Substitutions in a nanobody against a Tenacibaculum HPt domain protein

A surface that mixes oily side chains with histidines, lysines and acids poses an awkward problem for a binder. Covering nonpolar groups is usually favorable, but nearby polar groups lose their water in the process and need suitable partners in return. The target here, an HPt domain-containing protein from Tenacibaculum, presents such a site, built mostly from helices.

The target sequence is: MKKLPDLSKFDEICDNDADFKNQMINILKKEFPNEQKLFYESFEAKKYKETAEIVHKLKHKVNLLNLEDGYLLASEFEKKLLNGSIELSDDFIDILTKIEQFLKKI

The binder is a nanobody of 124 residues, with this starting sequence: AVQLQASGGGFVQPGGSLRLSCAASGFDFSVNGMGWFRQAPGKEREFVSYISRSGKTTYYADSVKGRFTISRDNSKNTVYLQMNSLRAEDTATYYCAKAAEFLYDPDERDYDYWGQGTQVTVSS

A model of the two together, with the target as the first chain:
Amino acid sequence: MKKLPDLSKFDEICDNDADFKNQMINILKKEFPNEQKLFYESFEAKKYKETAEIVHKLKHKVNLLNLEDGYLLASEFEKKLLNGSIELSDDFIDILTKIEQFLKKI
Amino acid sequence: AVQLQASGGGFVQPGGSLRLSCAASGFDFSVNGMGWFRQAPGKEREFVSYISRSGKTTYYADSVKGRFTISRDNSKNTVYLQMNSLRAEDTATYYCAKAAEFLYDPDERDYDYWGQGTQVTVSS
């Protein structure tokens, strides 16, 4: 099922603190593009151990944006990369594209 | 710079109690979850407990549930670990750590700053 990112998990974390919610959004907008860039650079260089470390960081943002199936997929992709496999890479890249588009709208 | 200063360790008999403190500085303590980890000689560092930014949510390793209580005082930038009914296997260096993520995670890779640790020795 193709789920889109949303901010519903922010209620669990923010407890009606609008300033903290804005901090979280700003952190996502700052960190995600840099982590996405590092993912592509390491992945295209076939540095799969480095790629797995970046996927580990990115999967927490996937989870935070309420993409639970995407989080599970990212966790499996991390394991694949540590074993030298690029299986699931296209699915993971699709998740990153959805997050990128979402962060531009908010 | 982020600093985490753990204290309160010591020598204690089995069945005894200790209270660890971890004083934090260099970041907004009220927006981060905090964790306690421990490492015995010759063993991997292991998760002990986690507390959310507000203190409303806590988690414990199975080995310490019912004996240890994590708490925090955001006005003092301090997290605590009350350790009761101590056993020999609780002997370790205890580390406090700042979570890098907003949600609970027992994986040590998801903690970005670590205290220097405080030694707890439980011996008969």

Numbering runs sequentially along each chain and follows no antibody scheme. All structures and binding outcomes here are computed, not measured.

The starting model uses all three binding loops. In CDR1, V31 rests on target F20. In CDR2, R53 and K56 pair with target D17 and D15, respectively. In CDR3, F102 and L103 meet a mostly nonpolar patch, while E101, D105, R109 and D110 gather around target H56 and H60. Each step makes a substitution in the best design so far and is judged against that design.

Step 1 changes R to Q at position 53, in CDR2. Here the substitution lowers predicted binding. The arginine forms a salt bridge with target D17, hydrogen-bonds to the backbone of target I13 and lies against target F20. Glutamine is shorter and uncharged, but the variant cannot be placed on the target with confidence, so what it loses is uncertain. R53 stays.

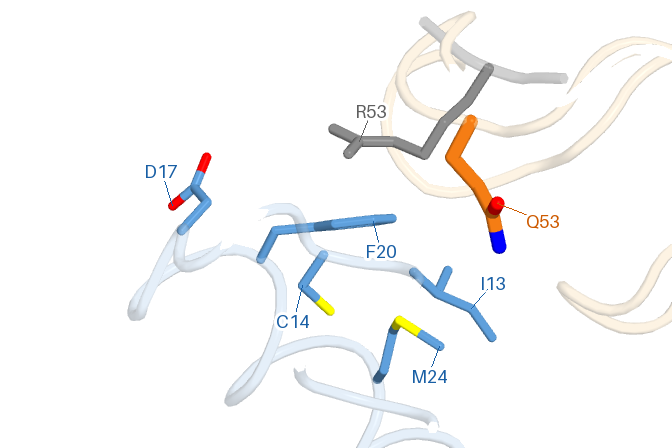
R to Q at position 53, with the old side chain in gray, the new one in orange and target I13, C14, D17, F20 and M24 in blue. The close-ups each come from a single predicted structure, whose polar contacts are dashed; some don't hold up in repeat predictions, and the text doesn't count them.

Step 2 changes D to R at position 110, in CDR3. With the best design so far as the baseline, this lowers computed affinity. D110 sits against target H56 and H60 and hydrogen-bonds to both, whereas the variant has no reliable binding geometry. A small carboxylate can accept hydrogen bonds from histidines, a job that probably does not suit a long, positive arginine. D110 stays.

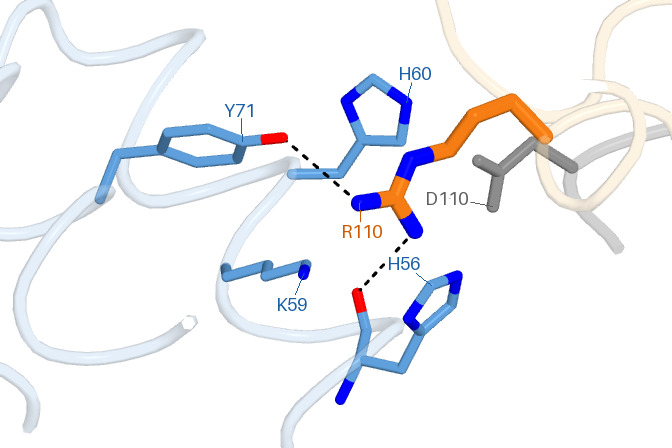
D to R at position 110, with target H56, K59, H60 and Y71.

Step 3 changes D to P at position 107, also in CDR3. The variant's predicted grip is looser than before, and it is set aside. D107 only grazes target H56, and the proline variant's placement is uncertain, so direct contacts explain little. Proline restricts the backbone and may disturb the loop's shape.

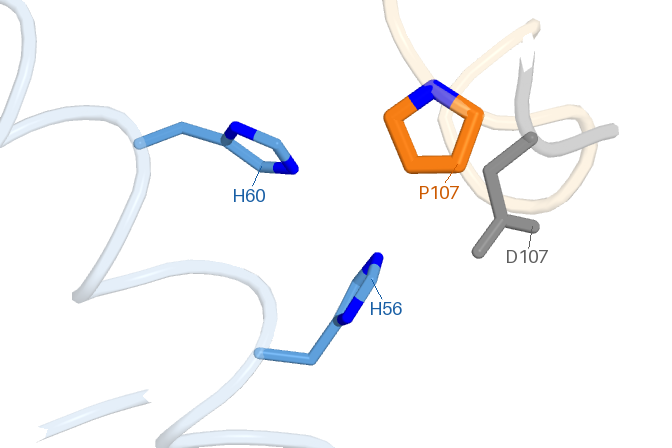
D to P at position 107, laid onto the earlier design's pose, with target H56 and H60.

Step 4 changes F to I at position 102, in CDR3. If this substitution is made, the binder is expected to bind worse. The phenylalanine ring nestles against target F20, M24 and L64, while isoleucine yields no dependable model of the complex. Both residues are hydrophobic, which suggests that size and shape matter too. F102 stays.

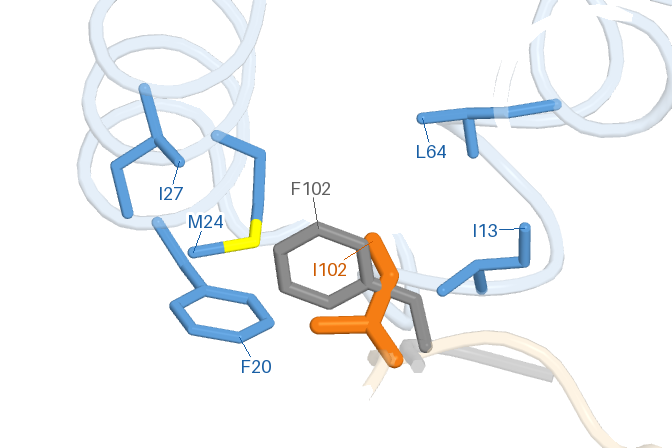
F to I at position 102, with target I13, F20, M24, I27 and L64.

Step 5 changes D to Y at position 107. The binder bearing tyrosine is predicted to stick less well than the best design so far. The aspartate's light touch on target H56 again gives way to an uncertain placement. Since both proline and tyrosine fare worse, D107 may support the loop in a way its target contacts do not reveal. It is retained.

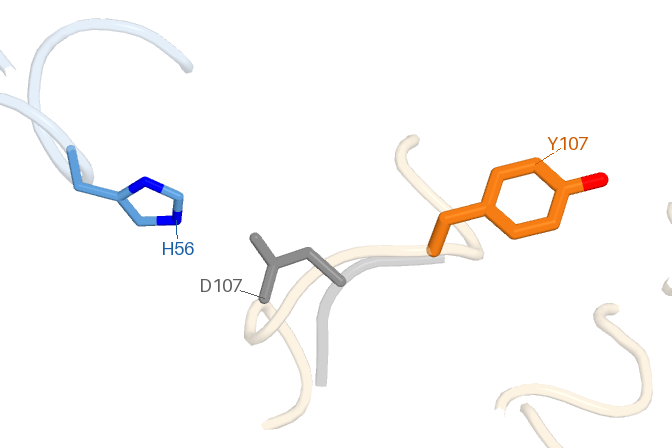
D to Y at position 107, laid onto the earlier design's pose, with target H56.

Step 6 changes N to W at position 32, in CDR1. This variant is a keeper, predicted to bind better. The asparagine makes no consistent contact, and the tryptophan just brushes target I27. A large ring could help cover the edge of the nonpolar patch or brace neighboring loops, although so faint a contact does not fully explain the gain. W32 is carried forward.

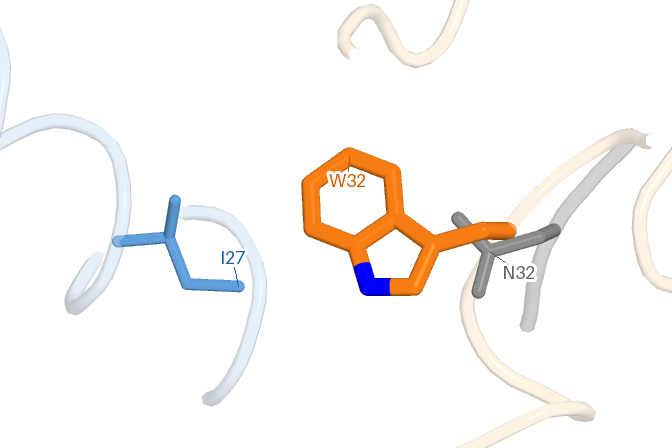
N to W at position 32, with target I27.

Step 7 changes E to Y at position 101, in CDR3. Here the substitution lowers modelled binding. Either side chain rests on target H60, but binder D105 loses its packing on that histidine, and binder R109 loses its hydrogen bond and packing with target H56. Trading a flexible acid for a bulky ring appears to unsettle the rest of the loop. E101 stays.

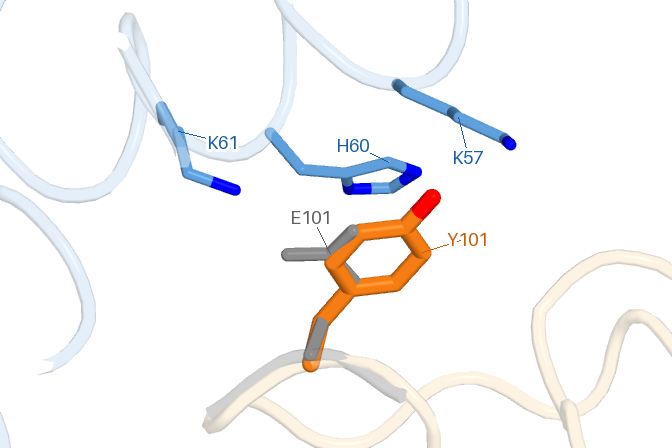
E to Y at position 101, with target K57, H60 and K61.

Step 8 changes R to W at position 53. Against the best design so far, predicted affinity stays about at baseline. With W32 present, R53 is modelled as simply leaning on target F20. Tryptophan lies against target C14, D17 and F20 and hydrogen-bonds to the I13 backbone, while binder D110 loses its packing on target H56. The local gains may be offset by that loss, and R53 remains.

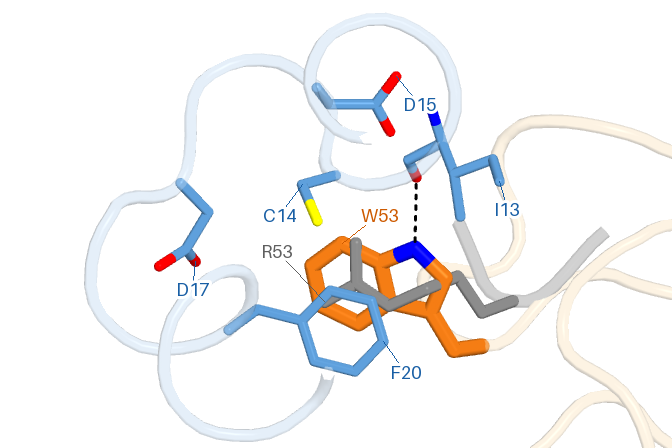
R to W at position 53, with target I13, C14, D15, D17 and F20.

Step 9 changes D to H at position 110. The variant's computed grip is looser than before. Histidine keeps the hydrogen bond to target H56 and the packing on H60, but gives up the hydrogen bond to H60 and the packing on H56. Binder R53 regains its salt bridge with target D17, without rescuing the result. Together with step 2, this suggests that a compact acid suits these histidines. D110 stays.

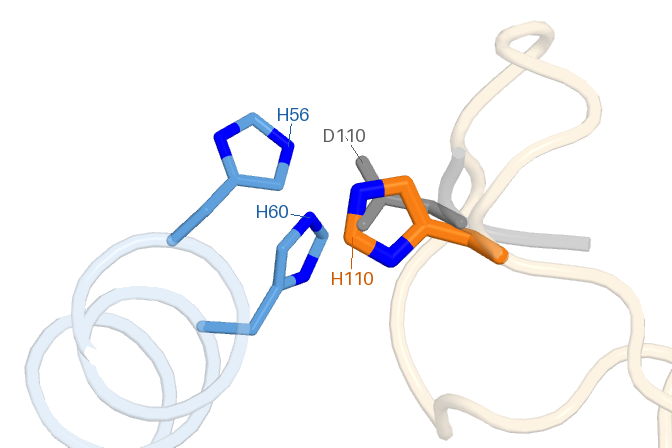
D to H at position 110, with target H56 and H60.

Step 10 changes R to Q at position 53, now with W32 present. If this substitution is made, the binder is expected to bind better. Both side chains rest on target F20, and binder F102 loses its own contact with F20, so the contacts offer no clear reason for the gain.

The same substitution was unfavorable in step 1, and the parent designs differ only at position 32. One reading is that arginine earns its place while it makes polar contacts, but without them a neutral side chain is cheaper to bury. A substitution's value can thus depend on the rest of the sequence. Q53 is carried forward.

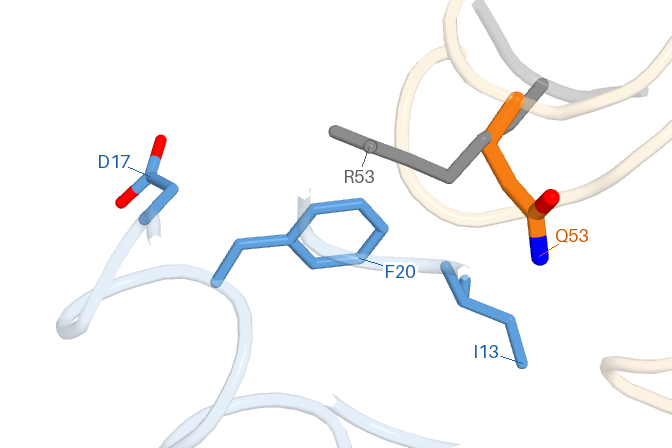
R to Q at position 53, with target I13, D17 and F20.

Step 11 changes K to A at position 56, in CDR2. The binder bearing alanine is predicted to stick about as well as the best design so far. The lysine's salt bridge with D15, in a target loop, disappears, and alanine makes no lasting contact. Such a bridge may contribute little, since water also stabilizes the separated charges. K56 stays.

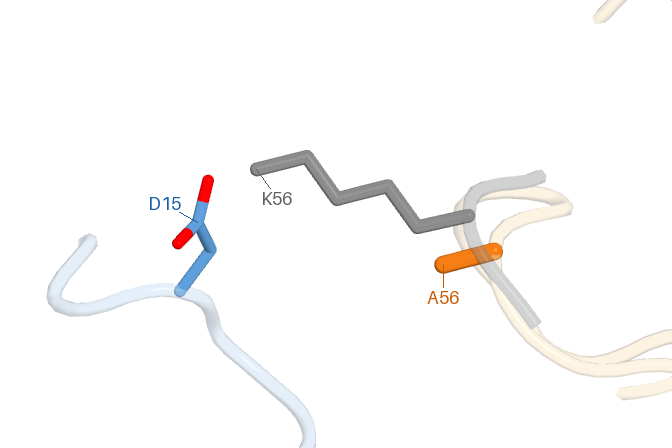
K to A at position 56, with target D15.

Step 12 changes E to D at position 101. This variant is one to drop, with weaker predicted binding. Glutamate lies against target H60 and forms a salt bridge with target K61. Aspartate, one methylene shorter, keeps the H60 contact but lacks the bridge here, while binder D105 gains a hydrogen bond to H60. Because the charge is unchanged, side-chain length seems to matter.

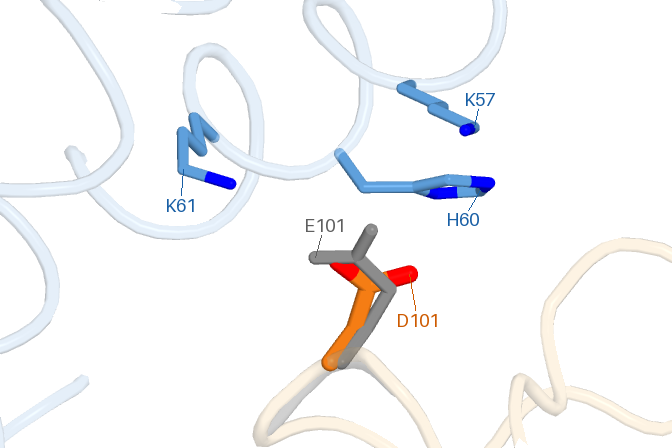
E to D at position 101, with target K57, H60 and K61.

Step 13 changes D to N at position 28, in CDR1. Here the substitution keeps predicted binding roughly steady. Acid and amide alike hydrogen-bond to target Q23, so this neutral partner apparently does not need a charge opposite it. D28 stays.

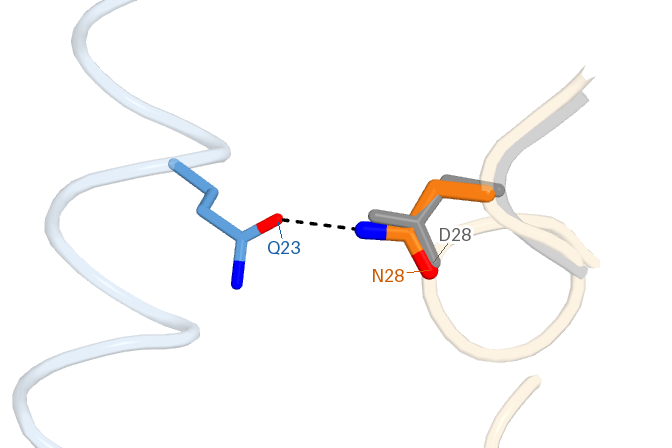
D to N at position 28, with target Q23.

Step 14 changes F to I at position 102, now alongside W32 and Q53. Relative to the best design so far, this lowers computed affinity sharply. The ring contacts target M24, I27 and L64. Isoleucine keeps M24 and L64 but trades I27 for I13, and binder D28 loses its hydrogen bond to target Q23. The smaller, branched side chain probably seats differently, with effects reaching CDR1. F102 stays.

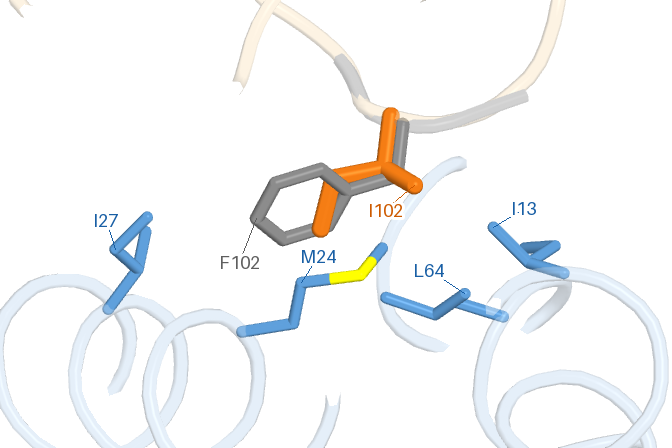
F to I at position 102, with target I13, M24, I27 and L64.

Step 15 changes D to S at position 105, in CDR3. The variant's predicted grip is tighter than before. The aspartate leans on target H60, whereas serine has no persistent target contact, so the contacts alone do not explain the gain. Perhaps the smaller, neutral residue eases repulsion within an acid-rich loop or avoids partly burying a charge. S105 is carried forward.

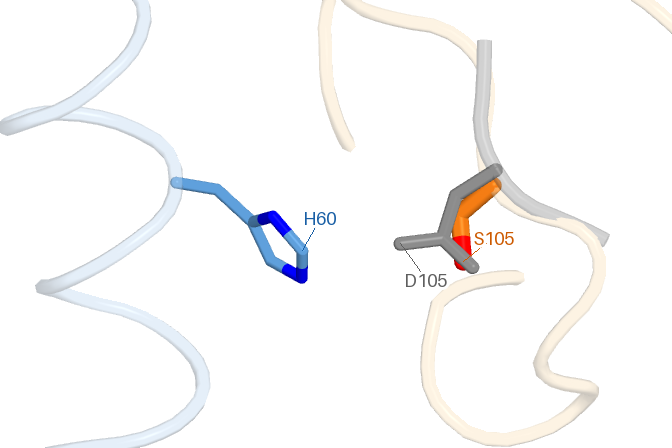
D to S at position 105, with target H60.

Step 16 changes E to Q at position 101. If this substitution is made, the binder is expected to bind worse. Glutamate pairs with target K61 but also sits near the like charges of target E31 and E35. Glutamine preserves the packing on target H60 while removing both the salt bridge and the repulsion. The attraction appears to be worth more than the repulsion costs, and E101 stays.

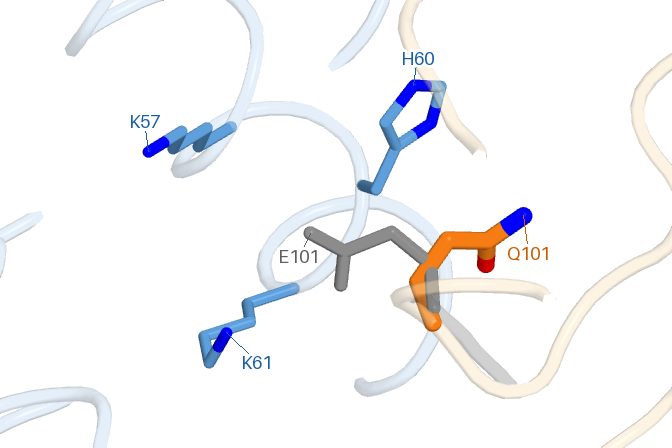
E to Q at position 101, with target K57, H60 and K61.

Step 17 changes E to D at position 101, now with S105 present. The binder bearing aspartate is predicted to stick less well than the best design so far. This time it keeps both the salt bridge with target K61 and the packing on H60, and it remains near target E31 but not E35. A missing bridge therefore cannot explain every loss at this position. Glutamate's extra length may allow the pairing with less strain, and E101 stays.

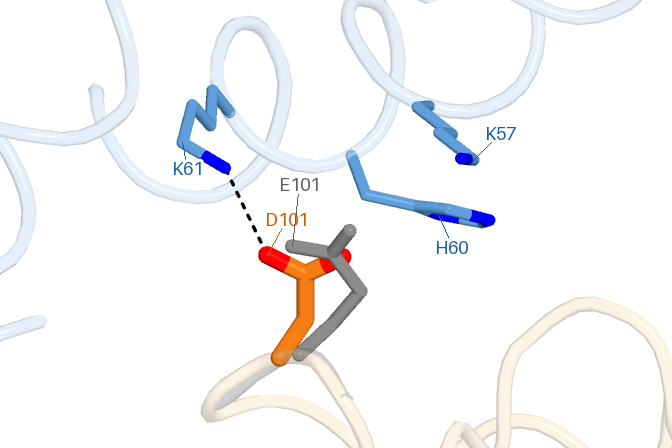
E to D at position 101, with target K57, H60 and K61.

The best design overall carries N to W at position 32, R to Q at position 53 and D to S at position 105. It is predicted to bind far better than the starting design, and its interface is modelled with confidence.

Its sequence is: AVQLQASGGGFVQPGGSLRLSCAASGFDFSVWGMGWFRQAPGKEREFVSYISQSGKTTYYADSVKGRFTISRDNSKNTVYLQMNSLRAEDTATYYCAKAAEFLYSPDERDYDYWGQGTQVTVSS

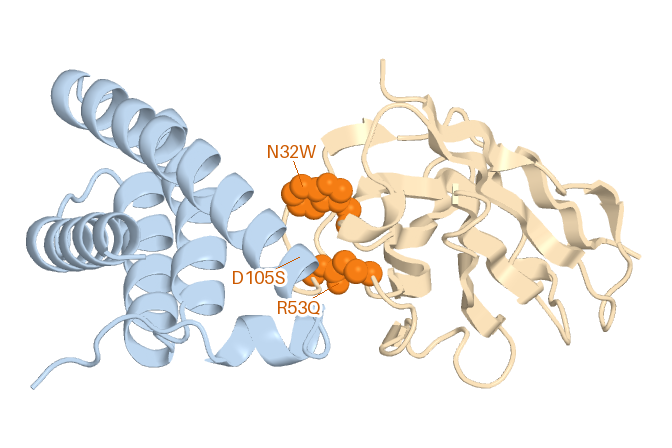
The whole final complex, with the target in pale blue, the binder in pale orange and the side chains that differ from the start as orange spheres.

On the target's nonpolar patch, the predictions favor an aromatic ring at binder position 102, where phenylalanine meets target M24, I27 and L64. Binder V31 and L103 also cover this patch, though neither is varied here. Tryptophan is preferred to asparagine at position 32 and rests on target I27 in the final model. With that tryptophan present, glutamine is favored over arginine at position 53, beside target F20.

On the polar side, the predictions favor acids of particular lengths: glutamate at binder position 101 for target H60 and K61, and aspartate at 110 for target H56 and H60. Binder R109, also unvaried, pairs with target E78. A small, neutral serine is preferred at 105, while the charges at binder positions 28 and 56 each appear dispensable. The substitutions to avoid, by these predictions, are isoleucine at 102, a shorter, neutral or aromatic residue at 101, arginine or histidine at 110, and proline or tyrosine at 107, even though the aspartate there hardly meets the target.